# A nanobody against a YecA family protein from Oleispira: a review of the interface

## The target, its site and the starting binder

The target is a YecA family protein from the marine bacterium Oleispira; the chain modelled may be a single domain of it. The binder is a nanobody, a single antibody domain that meets its target mainly through three loops, CDR1 to CDR3. No binding was ever measured here: the structures and the effects described both came from a structure prediction model. Residues are numbered sequentially along each chain as shown.

Target sequence: MQKNISIPFHQFANAMVTISALGSPSGLHGWLTGYLSTGARLDDAQWQVEAENYLETPEALPKPVQSLMTIFYGWVLQGLKNESMNFTLFLPESDDAELSQQVDAMAQWCKGFLDGFGAAGKISGKLDAETREVLQHFDAFSQVELTADDSPEDSEDLLHELVEHARVAALTVFLAFNQPESGETKIIDEDAPSGSGQLH

Starting binder sequence: QVQLQESGGGLVQAGGSLRLSCAASGITGLVLRVAWYRQTPGKQRERIAIISLWTEPDYVDSVKGRFTISRDDAKNTMYLQMNSLIPEDTAVYYCNLRAILGKNIESFWGRGTQVTVSS

In silico complex, binder last:
């Protein structure tokens, strides 16, 4: 089990500042999660292009940042595929950011998810009701702001609640379109454990 | 303006059942969660049942297996089915709702309904 792969938010965010990226680190994670949730995949060259486009950098990504993007892609996908990897939203730590900044990052994550899901463009046909509901929830979450009037305790409880909702919803979409079998055909898994927690 | 109204409380014998209702009006946004709380005099209000987006209902141990939270989205109403009632369940019961209204998240409370369980 590969438990050593961890990307600290602060270090990633600093790398983005160094290259003058305009795109959000949380939003990038959301974008990739949304893209992968459709079952679509990118090879490394394609991912580099999409990451550069999302980040809106003034110049091509430096080689060290390209390597970081390659690691980031694998890290996100591995998290989505493996429940023991504890998939979580990529957000600033409470030690490093005010609560309003954390809520804003969660909102940017949800907006990123919508953009990445749409960019995949490879799902033809009508979305099922559950997936449409997730997208509607993420649209609502993407607009949320905290004000100075909100109490710290209520705001922390709120953030935890929204983040957990977004996490479960994203996994639900991923699992709906990313069945273990080859191709895009869904499989009815009659042995699926009821204890996976992220499935309905 | 969002308003919550509880009903269904009253006096019941131990071992009996009650069904509480909470009717919500004025909801114009996304409901994140609904919950039931109860409070006995001199004690803090306790959350006893909650239903959130994408999760199964959750309960405190003292009511688990006896109480069931549910909701009817068509009627904007939530329910608390209370079975096998005991005198310790005597309390004022409140419904609570949290929703996204535009850019803001707000929490709403009903006025409460008394449940009294006699031995």
């Amino acid at each position: 089990m590969q438990k050593n792969i961890s990307i600290p938010f602060h270090q990633f965010a600093n790398a983005m500042v160094t290259i003058s990226a305009l795109g959000s680190p949380s939003g990038l994670h959301g974008w990739l999660t949304g893209y992968l949730s459709t079952g679509a995949r990118l090879d490394d060259a394609q991912w580099q292009v999409e990451a550069e486009n999302y980040l809106e950098t003034p110049e091509a990504l430096p080689k060290p940042v390209q390597s970081l993007m390659t690691i980031f892609y694998g890290w996100v996908l591995q998290g989505l595929k493996n429940e023991s990897m504890n998939f979580t939203l990529f957000l600033p730590e409470s030690d490093d950011a005010e609560l309003s900044q954390q809520v804003d990052a969660m909102a940017q994550w949800c907006k990123g998810f919508l953009d990445g899901f749409g960019a995949a463009g490879k799902i033809s046909g009508k979305l099922d009701a559950e997936t449409r509901e997730v997208l509607q929830h993420f649209d609502a979450f993407s607009q949320v702001e905290l004000t100075a009037d909100d109490s710290p305790e209520d705001s922390e409880d709120l953030l935890h609640e929204l983040v957990e909702h977004a996490r479960v919803a994203a996994l639900t979409v991923f699992l709906a379109f990313n069945q273990p079998e080859s191709g895009e055909t869904k499989i009815i898994d009659e042995d699926a454990p009821s204890g996976s927690g992220q499935l309905h | 303006q969002v308003q919550l109204q509880e009903s269904g409380g009253g006096l019941v014998q131990a071992g009996g059942s009650l069904r509480l209702s909470c009717a919500a009006s004025g909801i114009t946004g996304l409901v994140l969660r609904v919950a039931w709380y109860r409070q006995t005099p001199g004690k803090q209000r306790e959350r006893i049942a909650i239903i959130s987006l994408w999760t199964e209902p959750d309960y405190v141990d003292s009511v688990k297996g006896r109480f069931t939270i549910s909701r009817d989205d068509a009627k904007n109403t939530m329910y608390l089915q209370m079975n096998s009632l005991i005198p310790e369940d005597t309390a004022v019961y409140y419904c609570n709702l949290r929703a996204i209204l535009g850019k803001n998240i707000e929490s709403f409370w009903g006025r409460g309904t008394q449940v009294t369980v006699s031995s």

The site was largely helical. One part of it was greasy, with A140, F141, L158 and L162 of the target accompanied by two histidines, H137 and H165. Another part was acidic, with D157 and E161 on a helix and E145 in a loop. The starting binder laid leucines and a tryptophan from CDR1 and CDR2 over the first part, and set R33, R98 and K103 against the acids. This starting design was the first reference. Each variant below was built on the reference of its moment, and replaced it only where the text says so.

## CDR2 and its neighbors over H137 and H165

The first variant carried two substitutions in CDR2, S52N and L53I. In the reference, S52 made only slight contact with E161 and H165 of the target. L53 did more, packing against H137 and H165 while its backbone hydrogen-bonded to H165. Effect on predicted affinity, S52N with L53I: strongly detrimental. The reference stayed as it was. The model could not place the variant with confidence, so there were no new contacts to read. Isoleucine is as greasy as leucine but branches closer to the backbone, and that change of shape may have mattered; the pair leaves the blame unassigned.

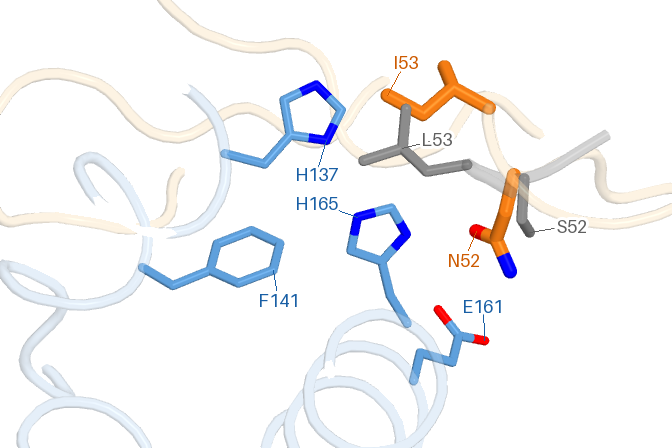
Close-up of L53I and S52N, with the old side chains in gray, the new ones in orange and target residues H137, F141, E161 and H165 in blue. In every panel, a dashed line is a polar contact in that particular model; only those that persist from model to model count as bonds in the text.

The next variant changed one residue in each loop: L30W in CDR1, W54K in CDR2 and K103H in CDR3. L30 had packed on H137, A140 and F141. W54 had covered V134, H137, V168 and A169 and hydrogen-bonded to H137. K103 had paired its charge with E145, packed on it, and bonded to it backbone to backbone. The L30W, W54K, K103H form of the binder was predicted to grip the target far less tightly, and it was dropped. Again the model gave no dependable placement. A likely contributor was W54K, which put a charged, flexible chain where a broad aromatic one had covered greasy residues, but three substitutions came together.

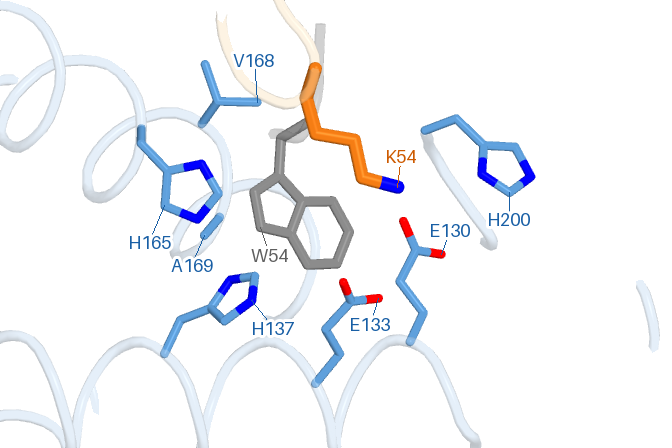
Close-up of W54K beside target residues H137, H165, V168 and A169.

The third variant placed glutamates in all three loops: L32E in CDR1, L53E in CDR2 and R98E in CDR3. L32 had packed on F141 and L162, L53 on H137 and H165, and R98 had formed salt bridges with D157 and E161. When you put these three glutamates into the binder, predicted affinity for the target falls, so the reference was kept. No trustworthy contacts emerged. The plainest inference is charge: R98E set a negative side chain against two negative target residues, although the separate shares of the three cannot be told.

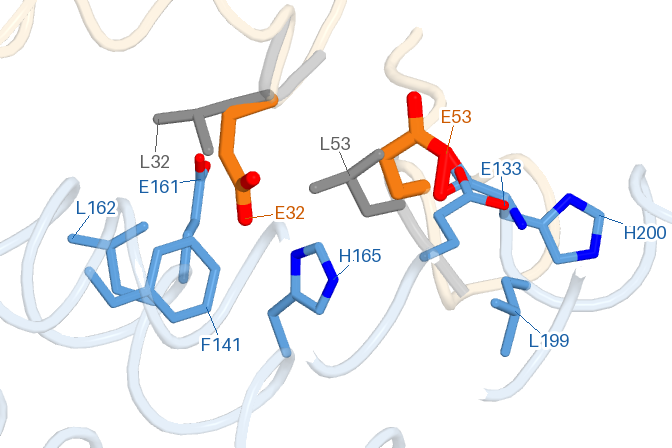
Close-up of L32E and L53E beside target residues F141, E161, L162 and H165.

## Aromatic residues in CDR2 and CDR3

Next came W54Y in CDR2 with L101Q and I105W in CDR3. W54 still had its packing on V134, H137, V168 and A169 and its hydrogen bond to H137. L101 had no steady contact with the target, while I105 packed on V144, L158 and L162. Once this variant is adopted, the binder is modelled as binding the target more tightly, and it became the new reference. Y54 kept all of the tryptophan's contacts and added packing on H165. W105 exchanged V144 and L162 for D154, holding on to L158, and L53 gained F141. Tyrosine is aromatic yet carries a hydroxyl, which may suit a patch mixing greasy residues with histidines. The gain belongs to the set, not to any one member.

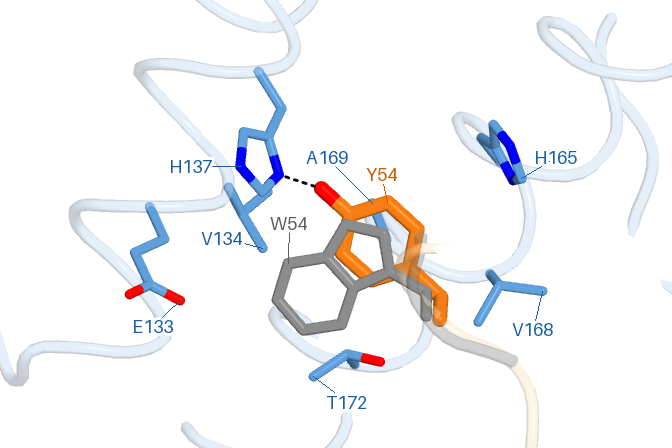
Close-up of W54Y beside target residues V134, H137, H165, V168 and A169.

On this new reference, L53K in CDR2 was combined with K103L in CDR3. L53 now packed on H137, F141 and H165; K103 held E145 through its salt bridge, packing and backbone bond. According to the structural model, L53K with K103L strongly decreases binding to the target. The reference did not change. With no reliable placement, the reason must be inferred: one substitution put a charge among greasy and histidine side chains, and the other removed the charge that had answered E145. Either could have hurt.

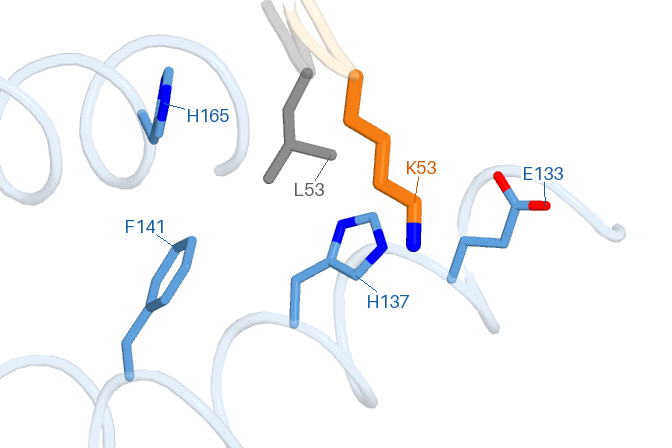
Close-up of L53K, laid onto the earlier design's pose, beside target residues H137, F141 and H165.

## CDR1 and CDR2 over the greasy patch

L30F was tested alone in CDR1. L30 packed on H137, A140 and F141 of the target. Put simply, L30F is predicted to make this binder stick to the target much less tightly, and it was not carried forward. The model lost its confident placement. Phenylalanine is greasy too, so loss of greasiness is a poor explanation; its bulkier ring may not have fitted the space leucine filled. The same idea would apply to the tryptophan tried here earlier, though that one had company.

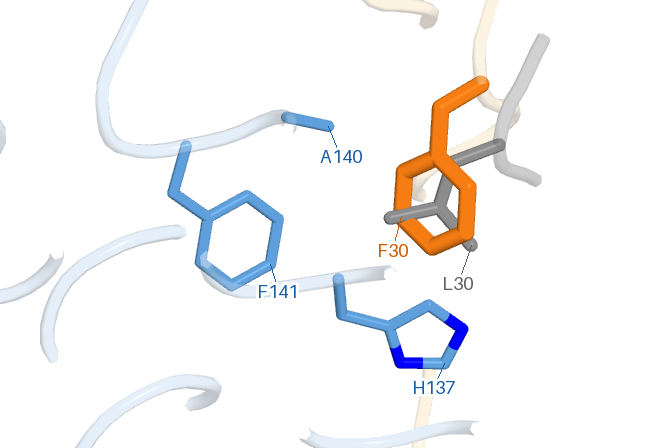
Close-up of L30F beside target residues H137, A140 and F141.

Another variant joined L32D in CDR1, Y54P in CDR2 and I100Q in CDR3. L32 now packed on E161 and L162. Y54 covered V134, H137, H165, V168 and A169 and hydrogen-bonded to H137, while I100 packed on F141 and V144. Effect on predicted affinity, L32D with Y54P and I100Q: strongly detrimental. The reference stood. No contacts could be assigned with confidence. Proline has neither tyrosine's ring nor its hydroxyl, and aspartate brought a negative charge near E161, so several losses may have added up.

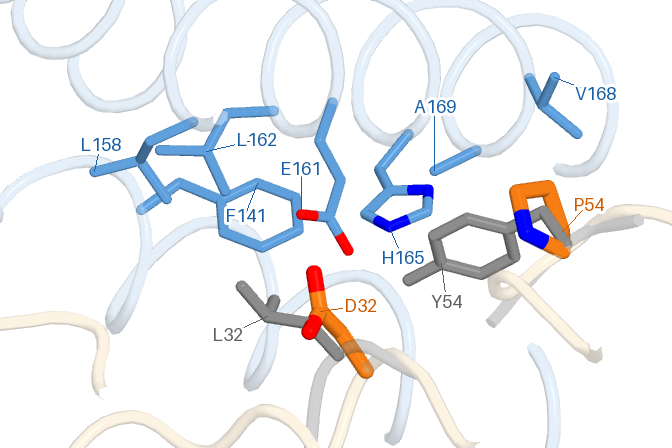
Close-up of Y54P and L32D, laid onto the earlier design's pose, beside target residues E161, L162, H165, V168 and A169.

L53V, in CDR2, was a single substitution. L53 packed on H137, F141 and H165. The L53V form of the binder was predicted to grip the target less tightly, so L53 was retained. V53 made only slight contact with H137 and H165. Nearby, L30 lost its packing on A140, and Y54 lost its packing on V134 and H137. Valine is shorter than leucine, and probably reached the patch less well.

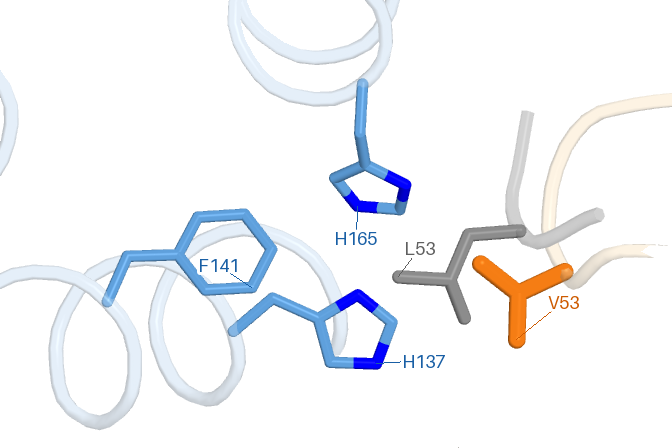
Close-up of L53V beside target residues H137, F141 and H165.

L32S, in CDR1, was also tested alone. L32 packed on E161 and L162. When you put L32S into the binder, predicted affinity for the target holds, roughly unchanged; with no gain to bank, the leucine stayed in the reference. S32 gave up the packing but hydrogen-bonded to E161, and I100 picked up A140 and L162. A small polar group beside an acid may have made up for the lost greasy contact.

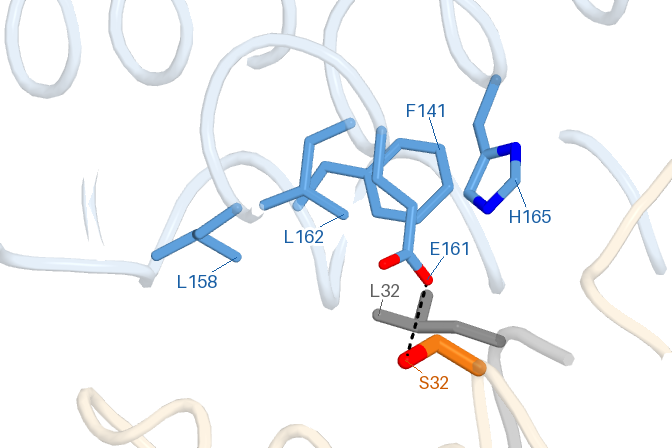
Close-up of L32S beside target residues F141, L158, E161, L162 and H165.

## The acidic helix at E161

Here R33M in CDR1 was paired with Y54G in CDR2. R33 packed on E161 and formed a salt bridge with it; Y54 had its broad packing and its hydrogen bond to H137. Once this variant is adopted, the binder is modelled as binding the target far more loosely, and the reference was left alone. No confident contacts remained to compare. Methionine cannot answer the charge on E161, and glycine has no side chain with which to cover the patch. Both losses are plausible causes, and the pair does not separate them.

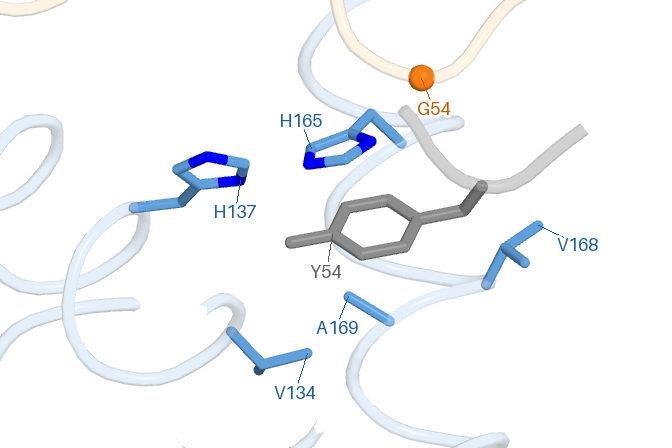
Close-up of Y54G beside target residues V134, H137, H165, V168 and A169.

R33H then changed the same CDR1 position alone. The arginine's packing and salt bridge with E161 were its only contacts. According to the structural model, R33H increases binding to the target by a large margin, and H33 entered the reference. It hydrogen-bonded to E161 and packed on it, without the salt bridge. I100 gained A140 and W105 gained D150, while Y54 lost V134. Histidine may suit E161 by offering a compact ring that is also polar, but these modest changes in contact do not account for so large an effect.

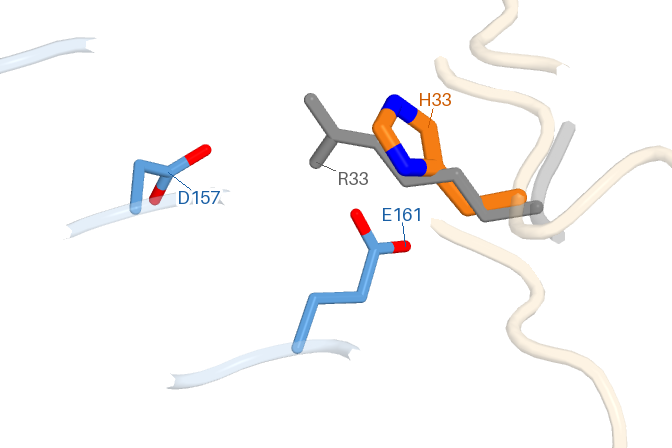
Close-up of R33H beside target residues D157 and E161.

## The CDR3 turn, and E161 again

G102N altered a glycine in CDR3 that only brushed A140, Q143 and V144 of the target. Put simply, G102N is predicted to make this binder stick to the target less tightly, and the glycine was kept. N102 made no steady contact. Its neighbor K103 gained packing on Q143 but lost its packing on E145. The added side chain may have shifted the loop, to the cost of the residue next door.

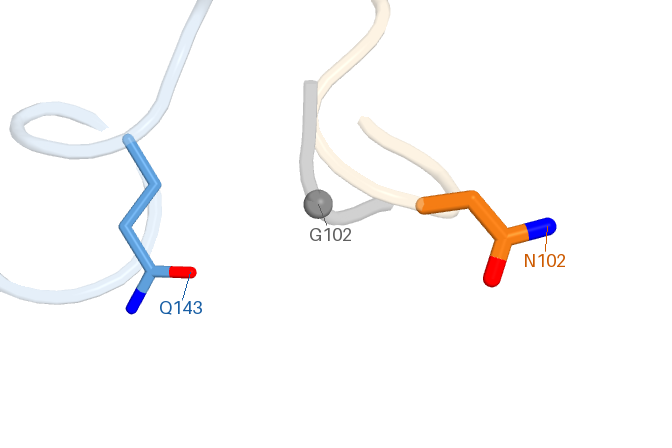
Close-up of G102N beside target residue Q143.

H33S returned to CDR1, where H33 hydrogen-bonded to E161 and packed on it. Effect on predicted affinity, H33S: strongly detrimental. The histidine stayed. S33 kept a hydrogen bond to E161 but lost the packing. L32 also lost E161, and W105 let go of D150 and D154 while gaining L162; L53 gained H137. Serine is much smaller than histidine, so the hydrogen bond alone was probably not enough here.

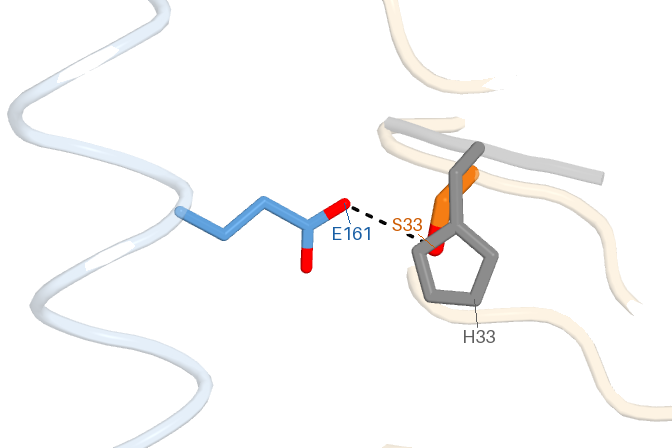
Close-up of H33S beside target residue E161.

## The rim of the interface

E56G in CDR2 and S107D at the end of CDR3 were made together. Neither E56 nor S107 had a steady contact with the target. The E56G, S107D form of the binder was predicted to grip the target more tightly, and both substitutions joined the reference. The new residues touched nothing either, though L53 gained packing on H137 and Y54 regained V134. Any effect must have been indirect, and the contacts do not show how it arose or which substitution mattered.

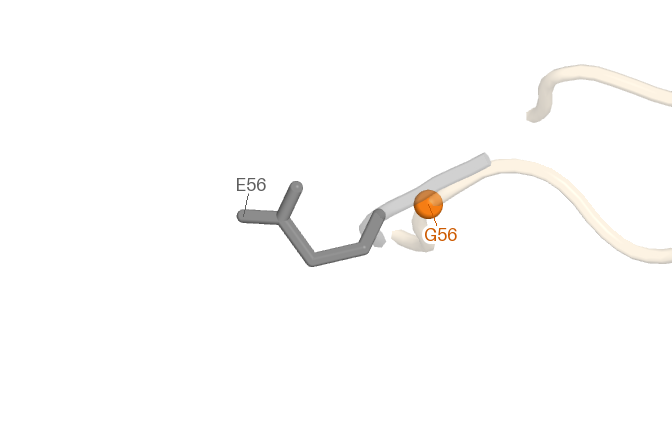
Close-up of E56G, with no target residue close enough to be drawn.

T55N in CDR2 was combined with G102H in CDR3. T55 had grazed E164, and G102 had only light contact with A140, Q143 and V144. When you put T55N and G102H into the binder, predicted affinity for the target falls, and the reference was unchanged. N55 reached slightly further, grazing E164, H165 and V168, but H102 found no steady contact and L32 lost its packing on E161. As with asparagine at 102, a side chain in place of glycine may have disturbed the loop, though T55N could have contributed.

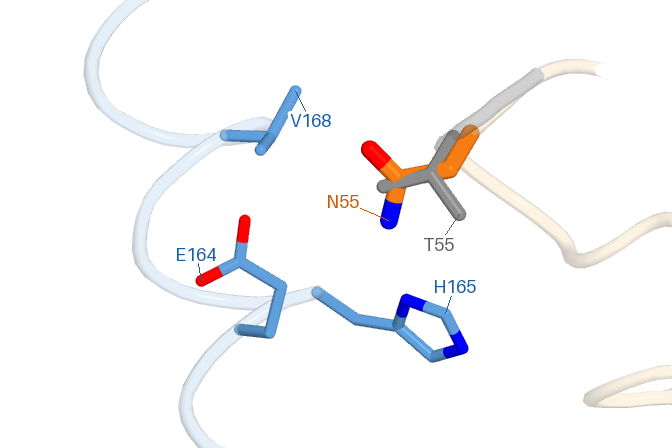
Close-up of T55N beside target residues E164, H165 and V168.

The last variant joined L32N in CDR1 to G102H. L32 now packed on E161, L162 and H165, with its backbone hydrogen-bonded to H165; G102 still made only light contact. Once this variant is adopted, the binder is modelled as binding the target far more loosely, so it was set aside. No confident placement was left to examine. Asparagine is polar and would have given up leucine's greasy packing, but G102H was present too.

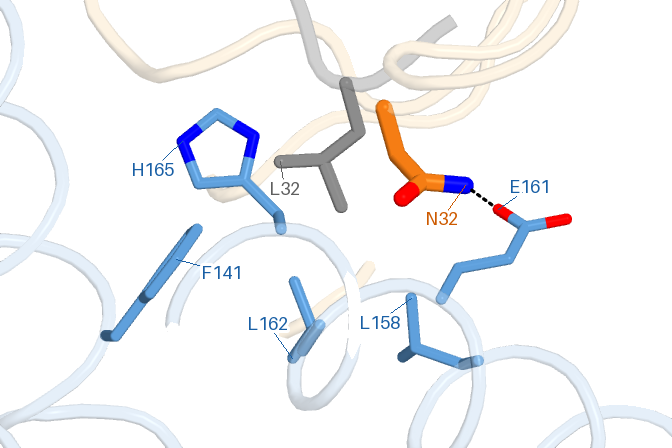
Close-up of L32N beside target residues F141, L158, E161, L162 and H165.

The best design overall was therefore the reference formed when E56G and S107D were added. It differed from the start by R33H, W54Y, E56G, L101Q, I105W and S107D, and was predicted to bind far better than the starting binder.

Final binder sequence: QVQLQESGGGLVQAGGSLRLSCAASGITGLVLHVAWYRQTPGKQRERIAIISLYTGPDYVDSVKGRFTISRDDAKNTMYLQMNSLIPEDTAVYYCNLRAIQGKNWEDFWGRGTQVTVSS

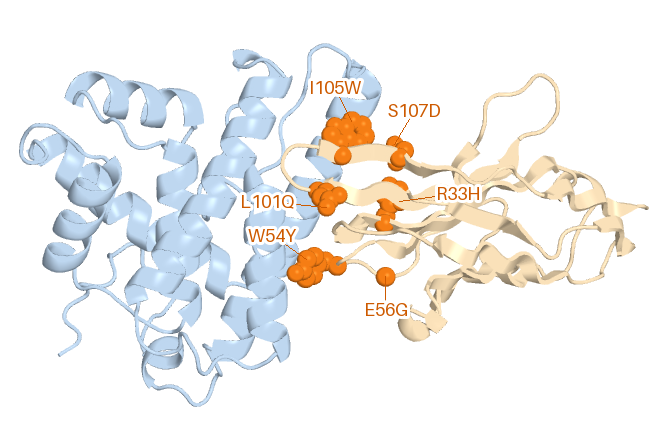
The whole final complex, with the target in pale blue, the binder in pale orange and the side chains that differ from the start as orange spheres.

## What this target wants from a binder

Over H137, F141 and H165, the predictions favor leucine at binder positions 30 and 53. Phenylalanine at 30 and valine at 53 each did worse alone, so greasiness was not sufficient; size and shape seemed to count. Charged residues at 53 appeared only in losing combinations. At 54 they favor an aromatic residue that can also hydrogen-bond to H137. Tyrosine served well, but its advantage over tryptophan was never isolated.

Against E161, the predictions favor histidine at 33 over both arginine and serine, the clearest single-position result here. Position 32 was more forgiving: serine matched leucine before H33 was in place, while acidic residues and asparagine fared badly only alongside other substitutions.

In CDR3, the predictions favor keeping glycine at 102, R98 facing D157 and E161, K103 facing E145, and a greasy I100 near A140, F141 and V144. Asparagine at 102 was tested alone; support for the other three comes from mixed variants and is weaker. W105, packing on D150, D154 and L158, arrived in a successful set and deserves a test of its own, as do G56 and D107. What to avoid, on this evidence, is negative charge facing the acidic helix, extra bulk at 30 or 102, and trimming the side chains that cover the histidines.